Designing a minibinder against a WG repeat-containing protein

The target was a WG repeat-containing protein from Psychrobacter pygoscelis.

Target sequence: MVDLSAYDEIRPVSEELLAAKRDGKWGYLNTKGEEAIDFKYDEAKKFIFSGKARVGITDNSNDYRSFIMNKEGEEVDWQPSD

Starting binder: SNYNYVDLEDVDTALDMIMDTKKATPRARRRARRLSRRTRRLLAKGSPKAMRRAVRTFKRLDALLDRVLAGNN

Modelled complex:
Amino acid sequence: MVDLSAYDEIRPVSEELLAAKRDGKWGYLNTKGEEAIDFKYDEAKKFIFSGKARVGITDNSNDYRSFIMNKEGEEVDWQPSD
Amino acid sequence: SNYNYVDLEDVDTALDMIMDTKKATPRARRRARRLSRRTRRLLAKGSPKAMRRAVRTFKRLDALLDRVLAGNN
């Protein structure tokens, strides 16, 4: 059971993962409440049926980028439009 | 399971992933829009039958996303 008090925000479970916010950064927990994907994203959407989620991160130069990742936290070859 | 339920966020997410990639052909984009509209209409009806149909229709949109990302569109 997930301890809701440890997080700023938690989204509903989707594809056995929950997007959760801690200290201003998003990551993902499994259904046991364990960290599945590191808390480092500025934006994180829920996983959809195909096991994909869209996330966003601002780098050290304050450039924002968004990409799609799989349930293992690996970037998918999405090739976003400009 | 997640396949027993779909909401508007699911539809928006899958559609945006298809529409925002250089990998999608014009045909795939048109199919994605049609499937999204159909799924949204079924969600708006809200009956148990319509919700089951919404899940099935969304699975087609989700499968299209997989094909687009694989370059088979």

All structures and outcomes here were computed, with changes in binding judged by how the predicted interface scored and never measured in a lab.

Step 1. The substitutions M17I and D66S scored about level with the starting design, which remained the template. In the binder's helix 1, M17 had reached across target residues I48, K52, A53, R54 and I68, and its backbone had hydrogen-bonded to W78. The shorter, branched isoleucine kept only I68. In helix 3, serine gave up the salt bridge from D66 to target K52 and merely grazed S50. Binder E9 gained a hydrogen bond to the target's K46 backbone, but the contacts do not explain why so many losses cost so little.

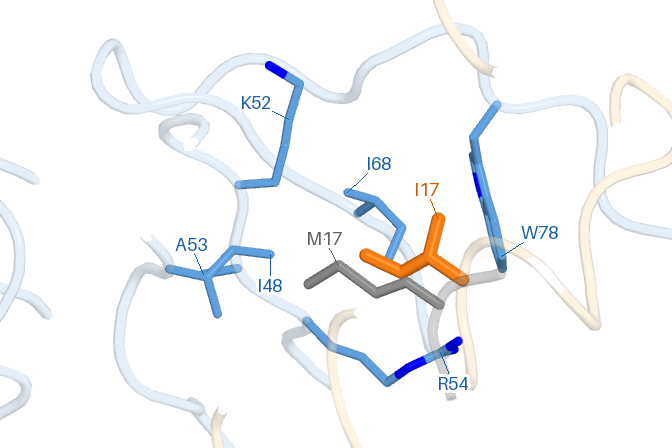
M17I near target I48, K52, R54 and I68, with the old side chain in gray, the new one in orange and target residues in blue. Each close-up shows one of several predicted models, with close polar atoms joined by dashes; the text counts only contacts that most of the models share.

Step 2. Y3K with T13N scored far above the template and took its place. In the binder's N-terminal loop, Y3 had simply rested against target F49. Lysine kept that contact and added a hydrogen bond to the F49 backbone and a salt bridge to E15. This site suits a side chain with a hydrocarbon stem and a positive tip. In helix 1, T13 had packed against target I48, whereas asparagine only brushed K45, K46 and I48. Elsewhere, binder F58 gained contact with target I48. The lysine is the likelier source of the improvement, though it was not tested alone.

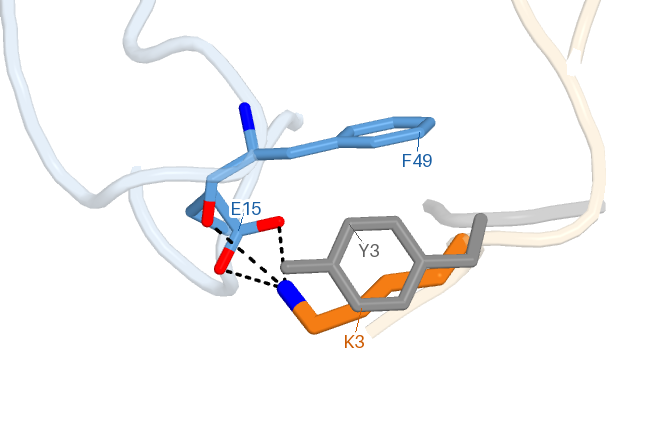
Y3K beside target E15 and F49.

Step 3. K23R and F58R together were far inferior by the score, and both were dropped. In the loop after helix 1, binder K23 had lain against target Q79, while arginine only skimmed V76, D77 and W78. In helix 3, F58 had covered the target's hydrophobic pair I48 and F49, but its replacement hardly reached F49. Binder K3 and D62 also lost hydrogen bonds to the target backbone. Putting a charge in place of a ring on this nonpolar patch was a plausible cause.

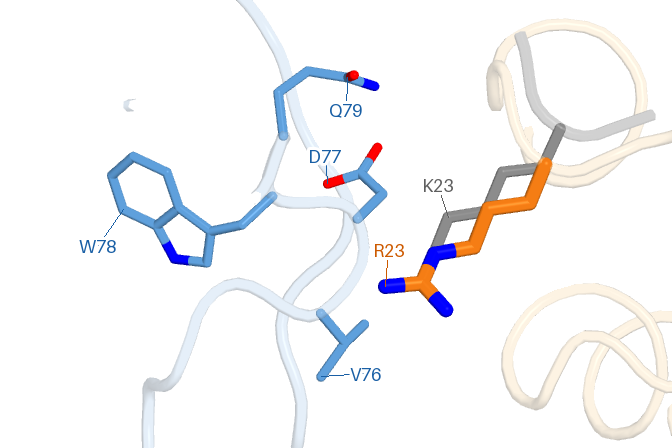
K23R with target V76, D77, W78 and Q79.

Step 4. Combining D10S with K59N gave a design that scored above the template and was carried forward. In helix 1, the salt bridge from D10 to target K46 became a hydrogen bond from serine. In helix 3, asparagine lay against target F49 as lysine had, and binder S1 gained a backbone hydrogen bond to target E16. Binder D7 already paired with K46, so a second acid there may have been unnecessary. The contributions of the two substitutions could not be separated.

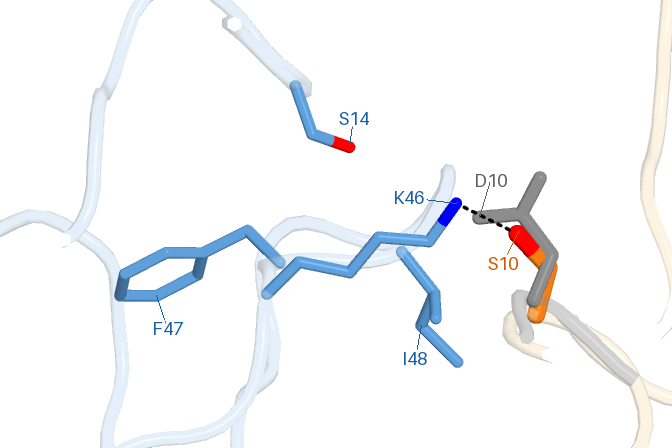
D10S with target S14, K46, F47 and I48.

Step 5. With K3M and N13I, the design fell far below the template and was discarded. Methionine at binder position 3 held no lasting contact, forfeiting the salt bridge to target E15 and both interactions with F49. Isoleucine in helix 1 packed against target K46 and I48 more closely than asparagine had, but binder F58 lost its contact with I48. Methionine resembles lysine in length but has no charge, which suggests that the positive tip had helped hold the loop in place.

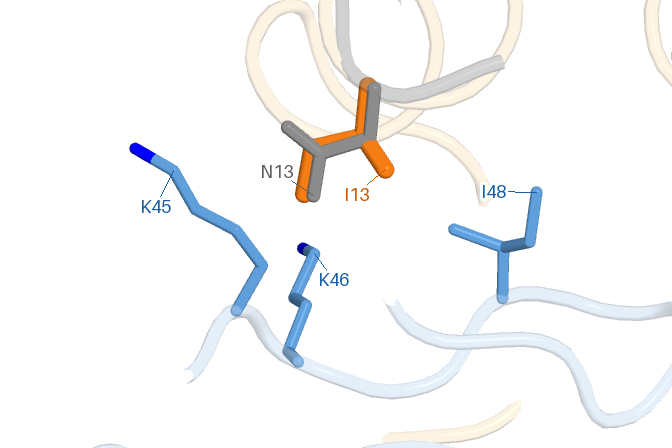
N13I beside target K45, K46 and I48.

Step 6. K23D plus L65Q scored below the template, which was retained. Binder K23 had only light contact with target V76, D77 and W78, and aspartate made no consistent contact, perhaps because its charge matched that of D77. In helix 3, L65 had packed against target K52. Glutamine instead lay against K45 and hydrogen-bonded to R54, with the binder in a different pose. The new hydrogen bond thus belonged to another arrangement and was not an addition to the existing interface.

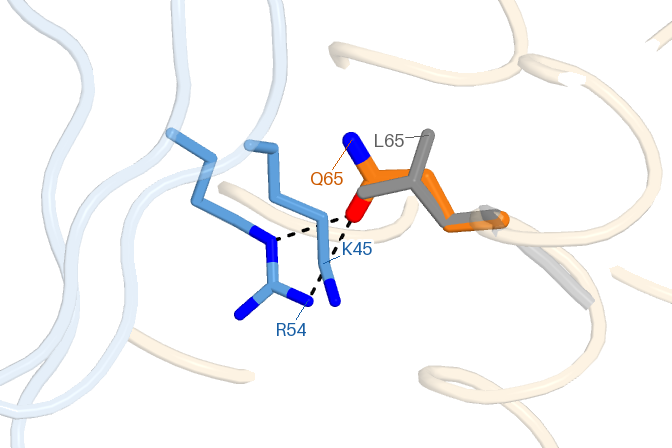
L65Q with target K45 and R54, the old binder laid onto the new pose.

Step 7. The pair D16K and F58E scored far below the template and was rejected. In helix 1, binder D16 had sat at the edge of target R54, and F58 in helix 3 had covered I48 and F49. The variant could not be placed on the target with confidence, so its contacts are unknown. Either substitution could have been responsible, since lysine would bring a positive charge near an arginine and glutamate a negative one onto a hydrophobic patch.

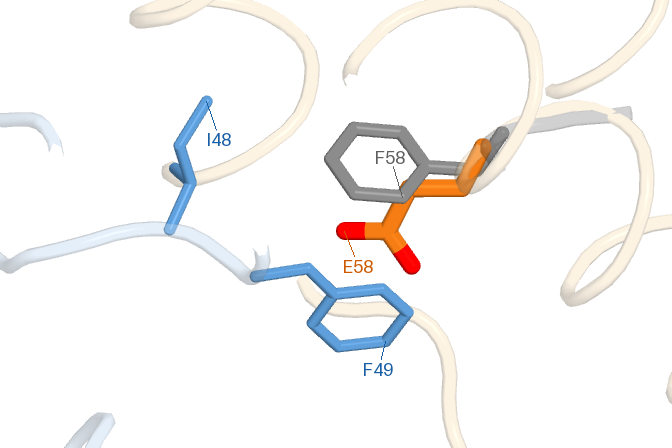
F58E near target I48 and F49, the variant laid onto the earlier design's pose.

Step 8. N2L and Y5K produced a design far inferior by the score, and neither was kept. Both original residues, in the binder's N-terminal loop, had only grazed target F49. L2 made no persistent contact, and K5 remained marginal. The larger changes were in their neighbors: binder V6 came to rest on F49, K3 lost its packing there and its salt bridge to target E15, and S1 lost its bond to target E16. Residues with little contact of their own may have been positioning the loop for K3.

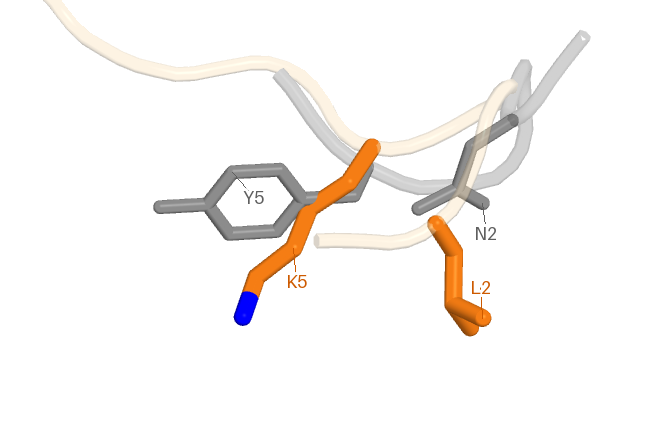
N2L and Y5K, with no target residue close enough to be drawn.

Step 9. Substituting E9V and D66Q also left the design far below the template, which stayed unchanged. Valine in helix 1 still packed against target K46, but lacked glutamate's complementary charge. In helix 3, glutamine rested on target S50 in place of the aspartate's salt bridge to K52. The binder's S1 bond to target E16 disappeared too. Removing two acids that faced lysines may have hurt, although the bridge to K52 had been lost in step 1 with no net penalty.

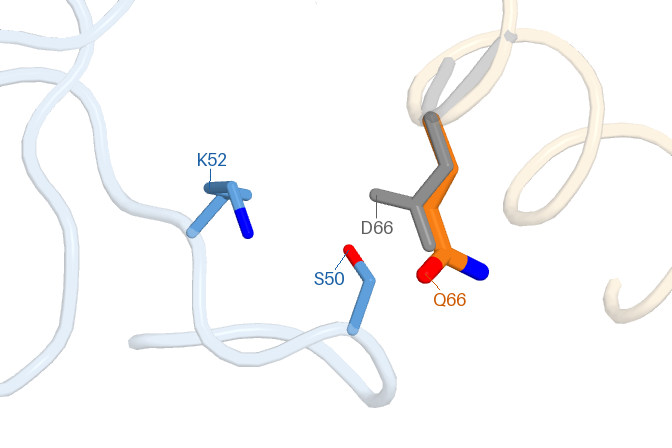
D66Q beside target S50 and K52.

Step 10. The template scored far above the variant carrying D7P and D66N, and was kept. Binder D7, in the loop before helix 1, had formed a salt bridge with target K46. Proline scarcely reached that lysine, and binder S10 lost its hydrogen bond to it as well. N66 in helix 3 only brushed target S50 and K52, although asparagine is nearly the shape of aspartate. Lost charge pairing at both sites probably contributed, and proline may also have constrained the loop.

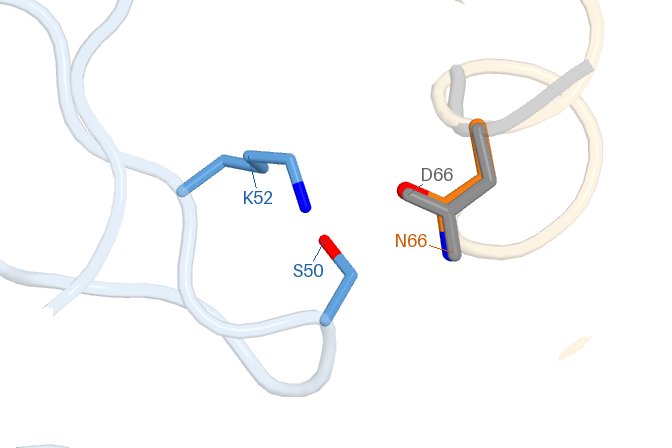
D66N beside target S50 and K52.

Step 11. E9A with L65Y was far inferior by the score and was set aside. Binder E9 in helix 1 had leaned on target K46, and L65 in helix 3 on K52. No reliable pose emerged for the variant. Alanine would remove charge and reach at the first site, and tyrosine might crowd the second, but there were no contacts to confirm either idea.

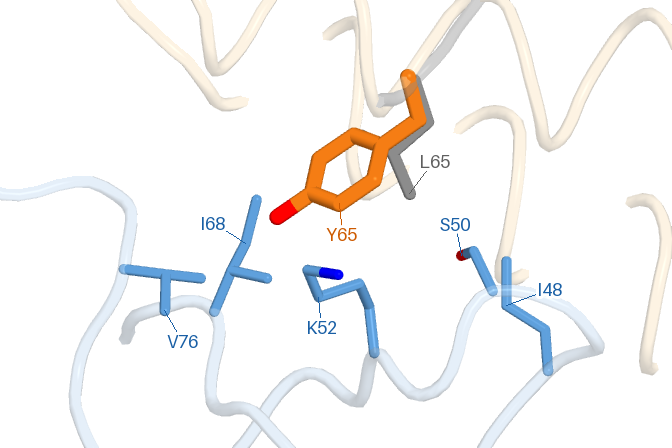
L65Y near target I48, S50, K52, I68 and V76, the variant laid onto the earlier design's pose.

Step 12. The substitutions K3E and F58L scored below the template and were not adopted. Glutamate in the binder's N-terminal loop lost all of lysine's contacts with target E15 and F49, as might be expected of an acid facing another acid. Leucine in helix 3 kept target F49 but no longer reached I48. Binder D62 gained a hydrogen bond to the target's F49 backbone and lost one to S50. The decline was smaller than in step 5 despite the charge reversal, a reminder that each outcome also reflected the partner substitution.

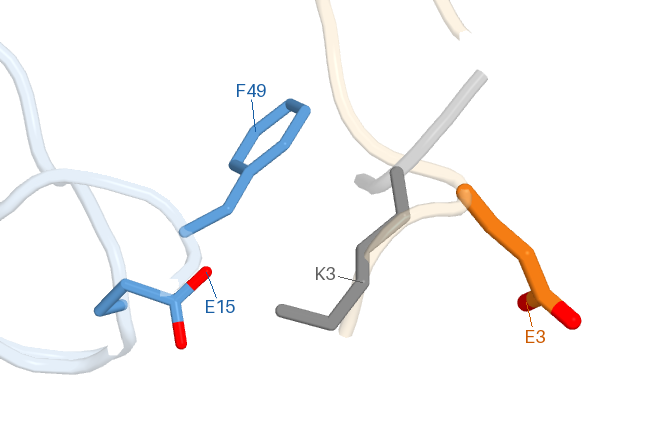
K3E beside target E15 and F49.

Step 13. K3I together with D66H scored far below the template, so both were discarded. Binder K3 had linked the N-terminal loop to target E15 and F49, and D66 had linked helix 3 to K52. The prediction did not settle on a trustworthy pose. Neither isoleucine nor a mostly neutral histidine could reproduce the original salt bridges, and losing both at once may have been too much.

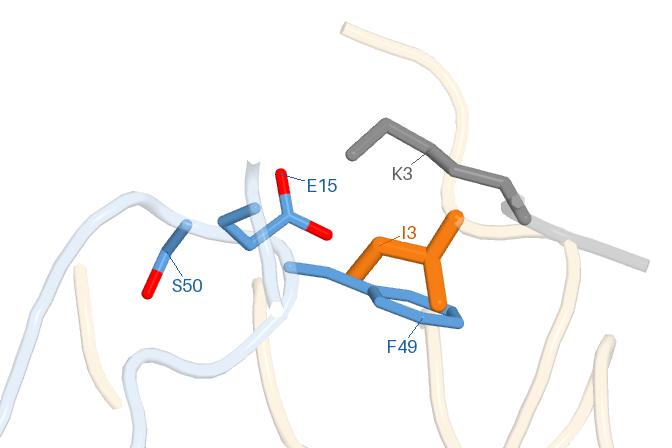
K3I near target E15, F49 and S50, the variant laid onto the earlier design's pose.

Step 14. D62N and D66H, one turn apart in helix 3, made the design far inferior by the score, and the template stood. Binder D62 had packed against target F49 and S50 and hydrogen-bonded to both the backbone and side chain of S50, while D66 had paired with K52. Again the binder's placement was uncertain. Asparagine swaps one of aspartate's acceptor oxygens for a donor, which could upset the S50 bonds, but D66H was shared with step 13 and might account for both results.

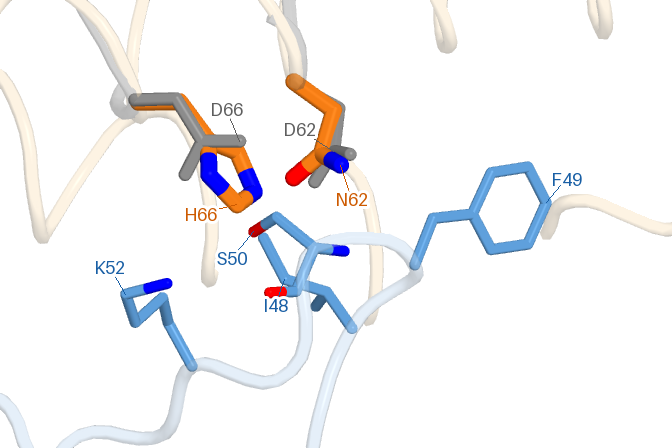
D62N and D66H near target I48, F49, S50 and K52, the variant laid onto the earlier design's pose.

Step 15. Introducing D20I and F58Y put the design far below the template, and neither was retained. At the end of helix 1, isoleucine touched target R54 but could not replace the aspartate's salt bridge. Binder D16 also came to lie against R54. In helix 3, tyrosine kept target F49 and lost I48, and binder S1 lost its bond to target E16. The result could reflect an unpaired arginine, a hydroxyl poorly suited to the nonpolar patch, or both.

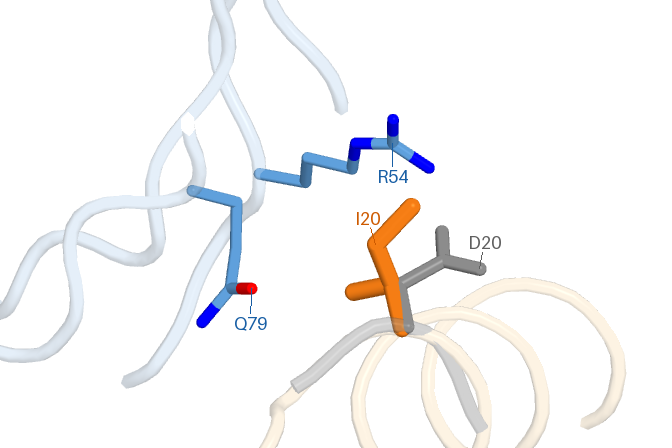
D20I with target R54 and Q79.

Step 16. M51Q with L69I was superior by the score and became the template. Binder position 51, in helix 3, made no sustained contact with the target before or after. Farther along that helix, L69 had packed against target K52 and I68, whereas isoleucine kept K52 and exchanged I68 for V76. Binder T21 gained a backbone hydrogen bond to target S81. The branched side chain may have fitted this nonpolar edge better, though an indirect effect of M51Q could not be excluded.

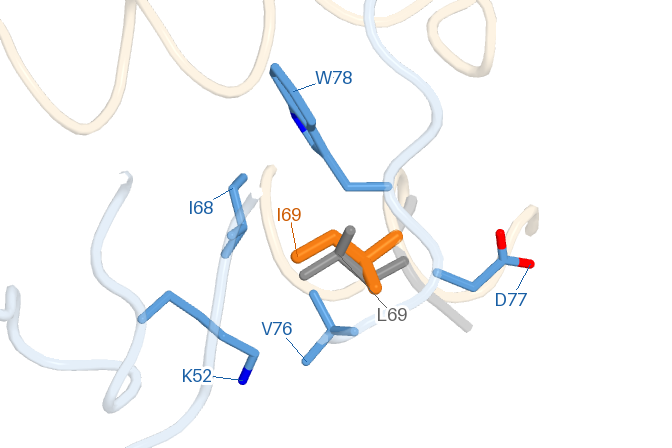
L69I with target K52, I68, V76, D77 and W78.

Step 17. A14E and K22H scored far below the template and were dropped. Binder A14 in helix 1 had just reached target I48. K22, in the following loop, had lain against target Q79 and formed a backbone-to-backbone hydrogen bond with it. The variant had no dependable pose. A larger, charged residue beside I48 was a plausible problem. Histidine could in principle keep the backbone bond, but might have altered the loop.

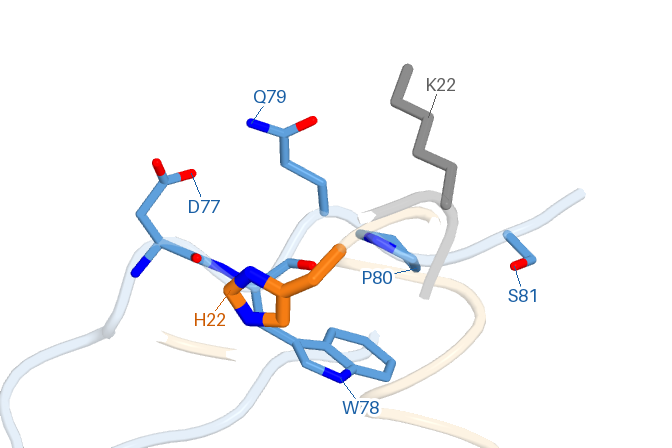
K22H near target D77, W78, Q79, P80 and S81, the variant laid onto the earlier design's pose.

The best design overall was the template from step 16, carrying Y3K, D10S, T13N, M51Q, K59N and L69I. It scored far above the starting design, and its interface was predicted with confidence.

Final binder: SNKNYVDLESVDNALDMIMDTKKATPRARRRARRLSRRTRRLLAKGSPKAQRRAVRTFNRLDALLDRVIAGNN

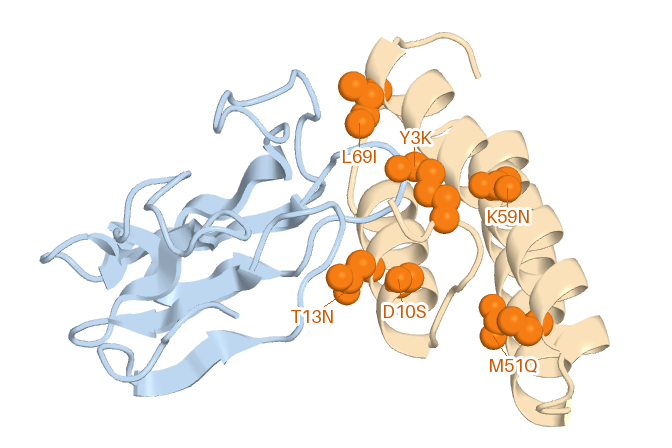
The final complex, with the target in pale blue, the binder in pale orange and side chains that differ from the start as orange spheres.

Because substitutions came in pairs, the preferences of single positions remain inferences. At the target's hydrophobic I48 and F49, the predictions favored phenylalanine at binder position 58, which covered both, with N59 and D62 alongside F49 and D62 also hydrogen-bonding to S50. They favored lysine at binder position 3, lying against target F49 and pairing with E15.

The target's basic residues were best met by acidic and small polar side chains. In the final model, binder D7, E9, S10 and N13 surrounded target K46, binder D16 and D20 paired with target R54, and binder D66 paired with target K52. Nonpolar packing came from binder L65 and I69 against target K52, with I69 reaching V76, and from binder M17 across target I48, K52, R54 and I68. Binder residues 20 to 23 followed the target loop from D77 to S81, largely through hydrogen bonds involving backbone atoms, with binder K23 pairing with target D77.

The predictions disfavored designs that replaced binder K3 or F58, disturbed the loop around K3, added charge beside target I48, or put a polar or bulky residue at binder position 65. Removing acids that faced the target's basic residues usually accompanied a much lower score, but D10S and D66S, each in its own pair, showed that a small polar replacement could be tolerated.